Q: The target is a bacterial Pleckstrin homology domain-containing protein from Oxalobacteraceae: MPVLELTDEALTIRLTLWEKLASFQGNVRIPLRHVRGATDDDGFRGTALGLRAPGTGVPGVISAGTYHKGGDRQFVFMTRGRQPLVIELQDEKWARVILGVPDARAMATRINALAMVPA

The starting antibody Fv, numbered sequentially along each chain, is: VH: QVQLVQSGAEVKKPGSSVKVSCKASGGSFSNSLISWVRQAPGQGLEYLGWIDVEDDETKYNEKFKGRVTITADKSTSTAYMELSSLRSEDTAVYYCARLNFNNPDGEPEPEYWGQGTMVTVSS VL: DVVMTQSPLSLPVTLGQPASISCRSSQSLLDEYGVIFLYWFQQRPGQSPRRLIYKASNRASGVPDRFSGSGSGTDFTLKISRVEAEDVGVYYCMQGGEEIPTFGQGTKLEIK

This is the structural model for those sequences.
């Protein structure tokens, strides 16, 4: 699974080699000033992702890559058994990141706490 | 257009080190995974390791344990591979390859390979 | 480590005829998500390798449709429906499911 690393300056999504190949993306570093907020999404459904650009998708198992929904580009890495974490962005090539994590609510709380404090 | 140009051929003595450069052009260098692969004369391909240029994350083939160092210099768009404690078995053509993540909406651009750098280790 | 074994190692083919190259992995390349990171590369004489097939069956950009990949689990096949003179070279399979990829030994395709 992708590793989400937080500092007081940036949020980094670190991918293993096969995750990079599955999503057609390298590691992603986002300055916290570009984070608008984060939330857990208990009601998440795979069809809510929109149209996938080339990537990896097995229904009910994995969604990895860039998705287009409502004019927005979204980076998605979701696997079965993980909780959806939604991170809203500004000034980035994606409008948001949707990431499968063990505890989306706890992680969203941590991100929001760090993003609301000036560096 | 994407290109990878490697440094010239080298002849080295056993026990020394070699540092091969790989200069990239085209697309953002920071959105790249740079791999190093070698090919001994008449033999197949062998993977040395890779670097994710975004954050300098590296992974190395354990066969080379501590002898390989891969780095990147964003200011010159150049990746480097250094192999130390050279042996005659290290005689090979060394290739860099680039996987480019610049296009989030499509298939990554084709994997591009450098022209290869012949490294000859002889006494 | 995942060992990739190709067969045959040498493949003489009559121009215009089909060719088939096998690749077998020492472990299933089907990960817990059912995704297969198996690749095929071509190296023409005197040239650098180029990627032909990614994820077992997808042709890379610019690769002619006479090339096709198939297989799952441990057994994979690269097929050329009609061999052309430009297809001479060495073909490698590679697994990308580990942090460090490993290649097969190569299959040298020649026109007889």
């Amino acid at each position: 699974m992708p590793v989400l690393e937080l500092t007081d300056e940036a949020l980094t999504i670190r991918l293993t080699l096969w995750e990079k190949l599955a999503s057609f993306q390298g590691n992603v570093r986002i300055p916290l000033r570009h984070v608008r907020g984060a939330t857990d999404d208990d009601g998440f459904r795979g069809t809510a992702l929109g149209l996938r650009a080339p990537g990896t998708g097995v229904p009910g198992v994995i969604s990895a890559g860039t998705y287009h929904k409502g004019g927005d580009r979204q980076f998605v890495f979701m696997t079965r058994g993980r909780q959806p974490l939604v991170i809203e962005l500004q000034d980035e090539k994606w409008a948001r990141v949707i990431l499968g994590v063990p505890d989306a609510r706890a992680m969203a709380t941590r991100i929001n706490a760090l993003a609301m404090v000036p560096a | 257009q994407v290109q990878l140009v490697q440094s010239g051929a080298e002849v080295k003595k056993p026990g020394s080190s070699v540092k091969v450069s790989c200069k990239a052009s085209g697309g953002s260098f920071s959105n790249s995974l740079i791999s190093w692969v070698r090919q001994a004369p008449g033999q197949g391909l062998e993977y040395l390791g890779w670097i994710d240029v975004e954050d300098d994350e590296t992974k190395y083939n354990e066969k080379f344990k501590g002898r390989v160092t891969i780095t990147a210099d964003k200011s010159t768009s150049t990746a480097y591979m250094e192999l130390s404690s050279l042996r005659s078995e290290d005689t090979a053509v060394y290739y860099c390859a680039r996987l480019n993540f610049n296009n989030p909406d499509g298939e990554p651009e084709p994997e591009y390979w450098g022209q290869g750098t012949m490294v000859t280790v002889s006494s | 480590d995942v060992v990739m074994t190709q067969s045959p190692l040498s493949l003489p083919v009559t121009l215009g005829q089909p060719a088939s190259i096998s690749c077998r992995s020492s472990q299933s390349l089907l990960d817990e998500y059912g995704v297969i990171f198996l690749y095929w590369f071509q190296q023409r004489p005197g040239q650098s390798p180029r990627r032909l097939i990614y994820k077992a069956s997808n042709r890379a950009s610019g690769v002619p449709d006479r090339f096709s990949g198939s297989g799952s689990g441990t057994d994979f096949t690269l097929k050329i429906s009609r061999v052309e003179a430009e297809d001479v070279g060495v073909y490698y399979c590679m697994q990308g499911g580990e942090e460090i990829p490993t290649f097969g030994q190569g299959t040298k395709l020649e026109i007889k």

A: Every outcome here comes from scoring the interface of a predicted structure, so nothing is measured.

Q: What comes of VH asparagine 103 to aspartate with VL glycine 34 to aspartate?

A: Neither original residue holds a target contact. The design ranks higher and becomes the template, the basis for further edits. The aspartates make no steady contacts either, leaving the gain unexplained.

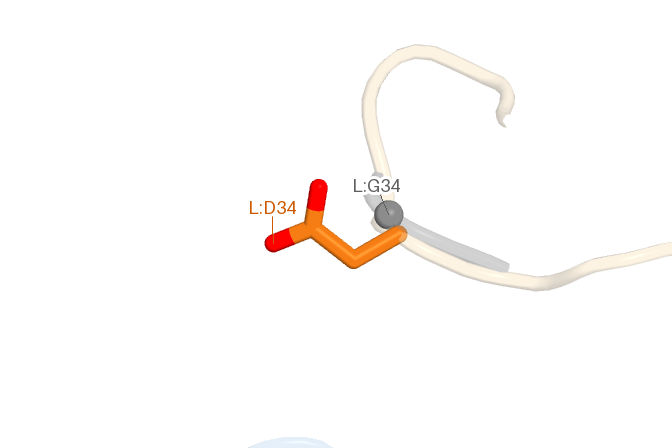
VL glycine 34 to aspartate, old in gray and new in orange, with no target residue (blue in other close-ups) near enough to draw. In every panel, a dashed line is a polar contact in that particular model; a bond that most other predictions lack is treated as absent in the text.

Q: And VH asparagine 102 and proline 104, both to aspartate?

A: The asparagine has no regular partner, while the proline grazes target Ala53, Thr66, Lys93 and Trp94. The pair is predicted to strengthen binding and is kept. VH Asp104 forms a salt bridge with target Arg73, suggesting that this basic patch suits acids, though neither edit is isolated.

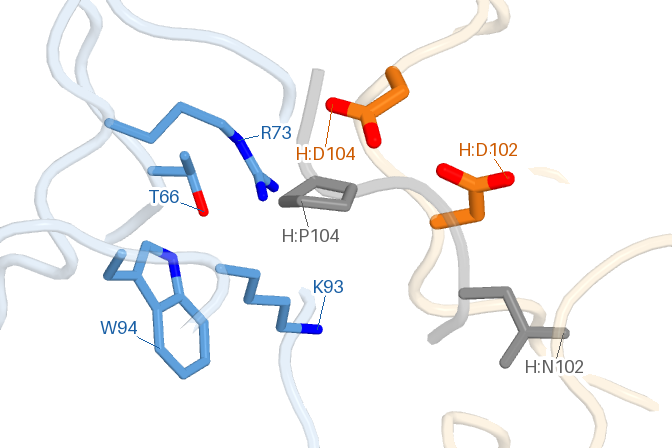
VH asparagine 102 and proline 104 to aspartate, with target Arg73, Lys93 and Trp94.

Q: What about VL tyrosine 39 to tryptophan and glutamate 99 to arginine?

A: The tyrosine rests against target Leu21, and the glutamate brushes Leu17. The design ranks about level, so the template stays. Neither replacement keeps a steady contact, so those contacts may be dispensable.

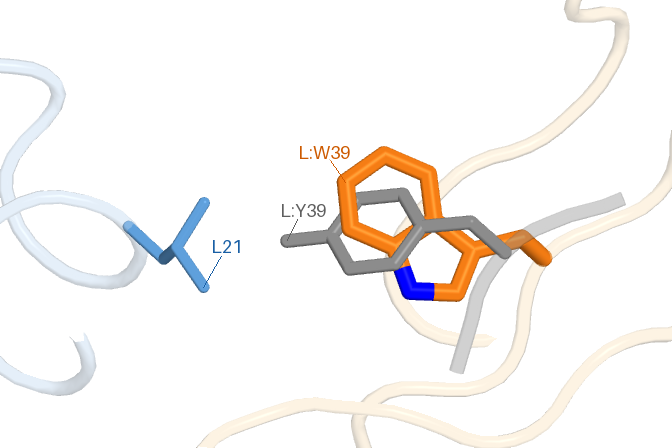
VL tyrosine 39 to tryptophan, with target Leu21.

Q: VH aspartate 52 to serine, with VL glutamate 99 to alanine?

A: The aspartate has a salt bridge to target Lys20, and the glutamate brushes Leu17. This design ranks far lower and is dropped. Serine only grazes target Lys20, and alanine Trp18. Losing the bridge with little in its place is a plausible cause, though contacts also shift elsewhere.

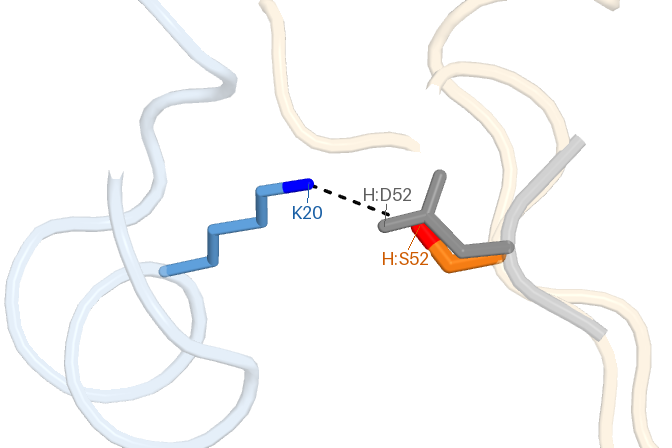
VH aspartate 52 to serine near target Lys20, with the old binder overlaid on the new pose.

Q: VH glutamate 109 to aspartate, plus VL phenylalanine 37 to tyrosine, glycine 96 to alanine and glycine 97 to arginine?

A: Only the phenylalanine makes substantial contact, against target Trp18, Leu21 and Ala22. The design is inferior by the score and is set aside. The tyrosine and the alanine's backbone gain hydrogen bonds to target Trp18, but the ring leaves Ala22, and VL Lys55 loses its bond to target Thr56. Those losses may outweigh the gains.

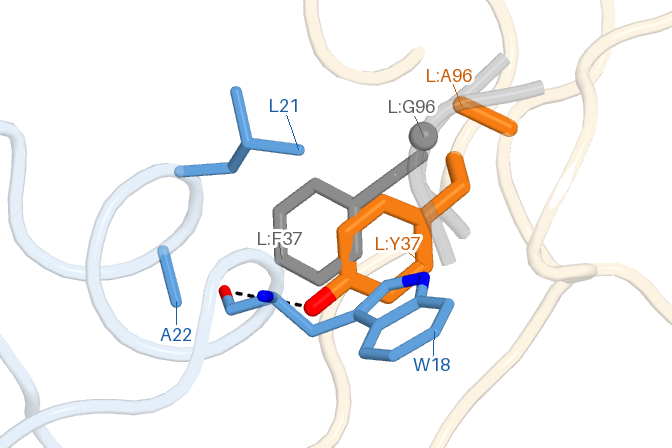
VL phenylalanine 37 to tyrosine and glycine 96 to alanine, with target Trp18, Leu21 and Ala22.

Q: How about VH aspartate 52 to leucine and proline 110 to isoleucine?

A: The aspartate pairs with target Lys20, and the proline has no steady partner. The design is superior by the score and becomes the template. Leucine packs against target Leu17 and Lys20, and VH Phe101 gains a backbone hydrogen bond to target Gly26. Unlike serine, leucine may repay the lost bridge with hydrophobic packing, although the isoleucine could contribute indirectly.

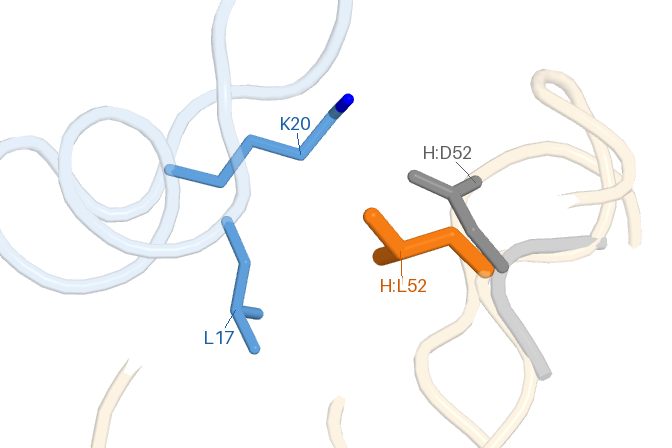
VH aspartate 52 to leucine near target Leu17 and Lys20, with the old binder overlaid on the new pose.

Q: VH aspartate 102 to tyrosine and aspartate 104 to proline, with VL aspartate 34 to glycine and glutamate 98 to aspartate?

A: VH Asp104 now bridges to target Lys93, and VL Glu98 lies against target Trp18. The other two make only glancing contacts. The edits are predicted to weaken binding greatly and are discarded. That bridge and the bond to target Gly26 vanish, and packing around Trp18 thins, any of which could matter.

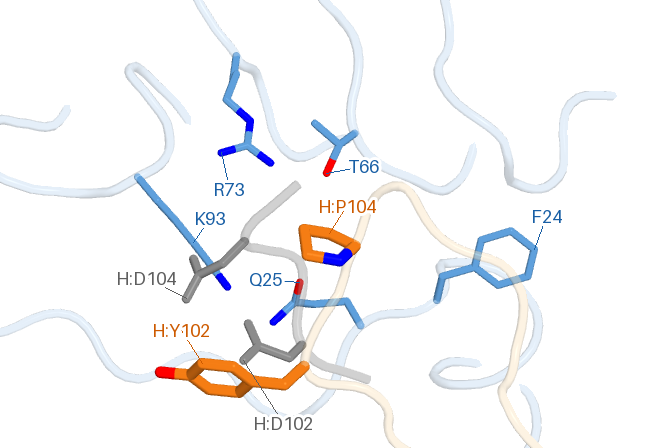
VH aspartate 102 to tyrosine and aspartate 104 to proline, with target Gln25, Arg73 and Lys93.

Q: VH glycine 106 to tyrosine, with VL glutamate 99 to aspartate?

A: Neither holds a target contact. The score is essentially unchanged, and the template stands. The new residues find no partners, and VH Asp105 loses a salt bridge to target Arg73 at no evident cost.

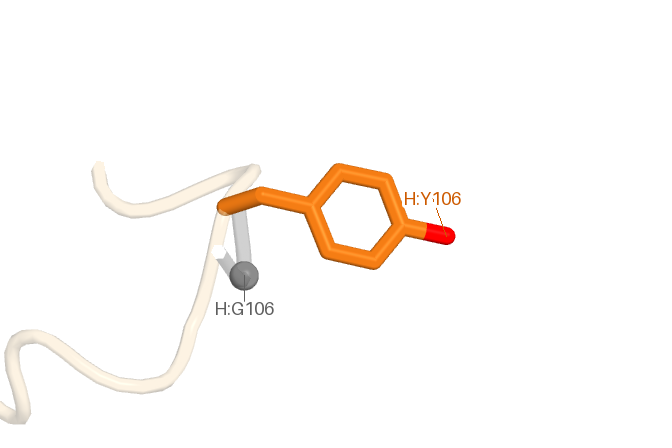
VH glycine 106 to tyrosine, with no target residue near enough to draw.

Q: VL glycine 97 to arginine and glutamate 98 to aspartate?

A: The glycine skims target Leu17 and Leu21, and the glutamate lies against Trp18. The design ranks lower and is not kept. The shorter acid loses target Trp18, as do VL Asp31 and Tyr33, while arginine only grazes it. Uncovering that large ring may explain the drop.

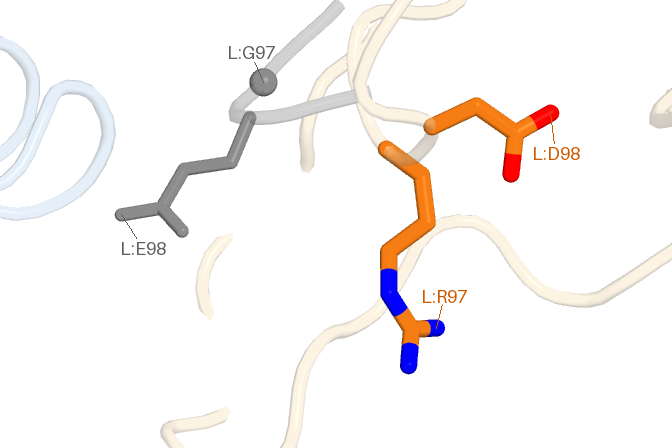
VL glycine 97 to arginine and glutamate 98 to aspartate, with the old binder overlaid on the new pose.

Q: VH leucine 33 to lysine, leucine 52 to threonine and aspartate 103 to proline, plus VL phenylalanine 37 to tyrosine?

A: Both leucines cover target Leu17, the aspartate engages Arg73, Lys93 and Trp94, and the phenylalanine sits on the Trp18 helix. The design is far inferior by the score and is dropped. No reliable pose emerges, so lost hydrophobic packing and charge pairing are only a guess.

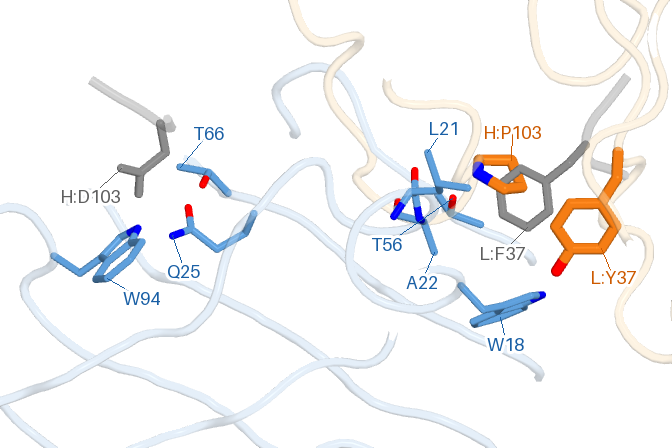
VH aspartate 103 to proline and VL phenylalanine 37 to tyrosine, overlaid on the earlier pose with target Trp18, Leu21 and Trp94.

Q: VH glutamate 54 to leucine, aspartate 104 to glutamine and proline 108 to isoleucine, with VL glycine 97 to isoleucine?

A: The aspartate pairs with target Lys93 and the proline meets Phe24, while the others touch only lightly. The design ranks far lower, so the template stays. The pose changes, with the new leucine against target Phe24 and Gln25 and the other replacements lacking steady contacts. The lost contacts may have helped set the orientation.

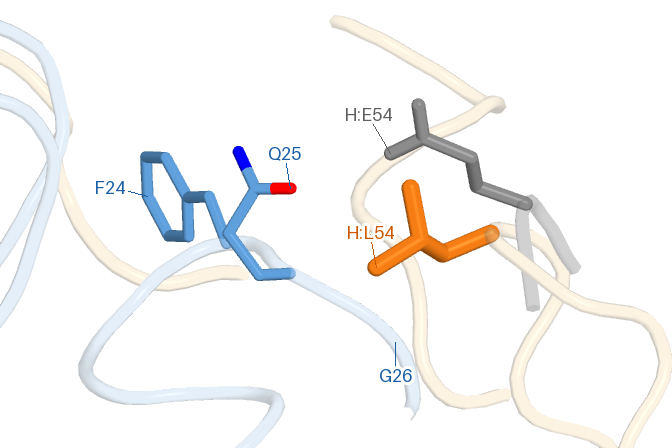
VH glutamate 54 to leucine near target Phe24, Gln25 and Gly26, with the old binder overlaid on the new pose.

Q: VH aspartate 103 to glutamate, plus VL valine 35 to glutamate, phenylalanine 37 to alanine and glutamate 98 to glycine?

A: The aspartate engages the target's basic patch, and all three VL residues lean on target Trp18. The set is predicted to weaken binding sharply and is discarded. The pose is too uncertain to read, but stripping the packing around that tryptophan is a plausible cause.

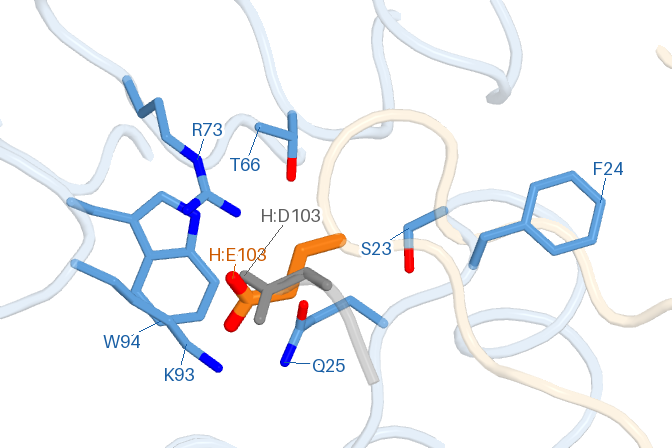
VH aspartate 103 to glutamate, overlaid on the earlier pose with target Arg73, Lys93 and Trp94.

Q: VH glycine 106 to tyrosine, plus VL alanine 56 to valine, glycine 97 to arginine and glutamate 98 to aspartate?

A: The first two have no steady partners, VL Gly97 skims target Leu17 and Leu21, and VL Glu98 meets target Trp18. The design ranks higher and becomes the template. No new residue holds a contact, though VH Pro108 now reaches target Pro54. The arginine and aspartate rank lower as a pair alone, so context seems to matter in a way the contacts do not explain.

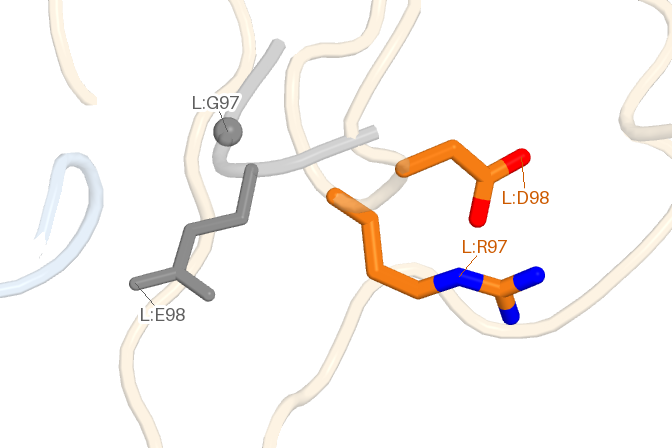
VL glycine 97 to arginine and glutamate 98 to aspartate, with the previous binder superimposed on the new pose.

Q: VH phenylalanine 101 to threonine and aspartate 104 to tryptophan?

A: The phenylalanine nestles among target Lys20, Leu21, Phe24, Gln25 and Gly26, while the aspartate now only brushes Arg73 and Lys93. The design is far inferior by the score and is dropped. There is no dependable pose. Threonine probably cannot fill the ring's space, but the bulky tryptophan could also interfere.

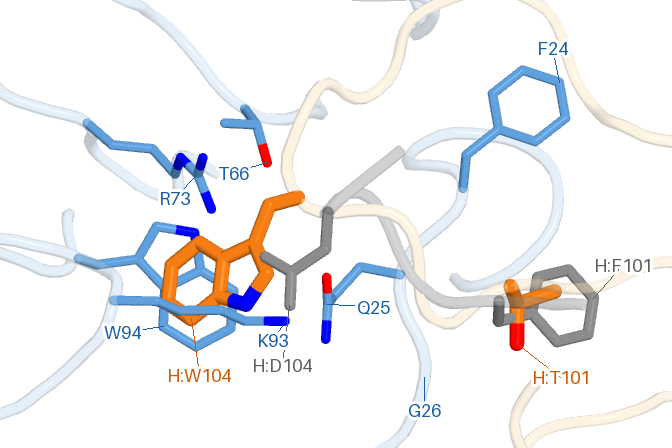
VH phenylalanine 101 to threonine and aspartate 104 to tryptophan, overlaid on the earlier pose with target Phe24, Gly26, Arg73 and Lys93.

Q: VH aspartate 103 to asparagine and aspartate 104 to glutamine, with VL tyrosine 33 to glutamate and lysine 55 to asparagine?

A: VH Asp103 bridges to target Lys93, which its neighbor grazes. The tyrosine covers target Trp18, Val61 and Thr79, and the lysine hydrogen-bonds to Gly55 and Thr56. The design ranks lower and is not kept. The amides make only light contacts, and glutamate retains just target Trp18. Lost charge pairing, hydrogen bonds and packing may all contribute.

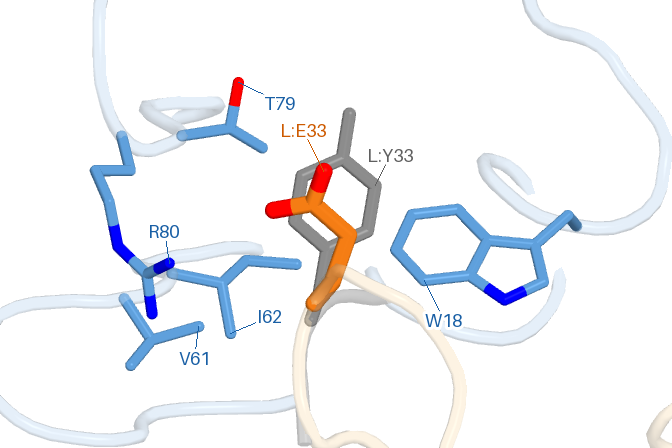
VL tyrosine 33 to glutamate, with target Trp18, Val61 and Thr79.

Q: Which design is best overall?

A: The current template ranks far higher than the start, with a confidently predicted interface. It carries VH Leu52, Asp102, Asp103, Asp104, Tyr106 and Ile110, and VL Asp34, Val56, Arg97 and Asp98.

Its sequence is: VH: QVQLVQSGAEVKKPGSSVKVSCKASGGSFSNSLISWVRQAPGQGLEYLGWILVEDDETKYNEKFKGRVTITADKSTSTAYMELSSLRSEDTAVYYCARLNFDDDDYEPEIEYWGQGTMVTVSS VL: DVVMTQSPLSLPVTLGQPASISCRSSQSLLDEYDVIFLYWFQQRPGQSPRRLIYKVSNRASGVPDRFSGSGSGTDFTLKISRVEAEDVGVYYCMQGRDEIPTFGQGTKLEIK

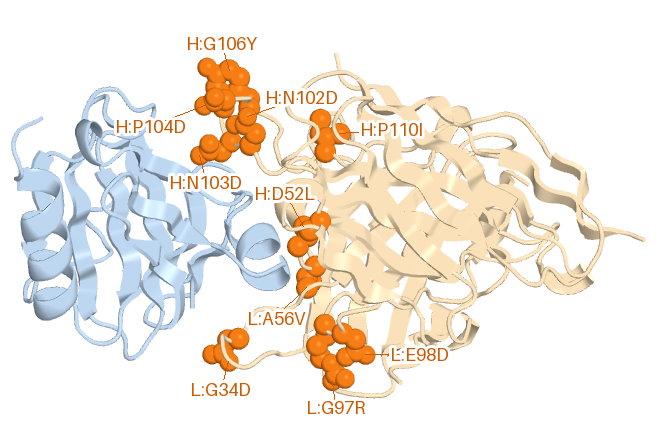
The final complex, target pale blue and binder pale orange, with side chains that differ from the start as orange spheres.

Q: What does this target want from a binder?

A: The predictions favor hydrophobic cover for its helix: VH Leu33, Trp50 and Leu52 on target Leu17, and VL Tyr33, Val35 and Phe37 around target Trp18. They also favor an aromatic ring at VH 101 beside target Phe24, aspartates at VH 103 and 104 facing target Arg73 and Lys93, and VL Lys55 donating hydrogen bonds to target Gly55 and Thr56.

They disfavor small polar residues at VH 52, neutralizing those aspartates, and shrinking the aromatic side chains. Because the edits come in groups, each single-position preference remains an inference.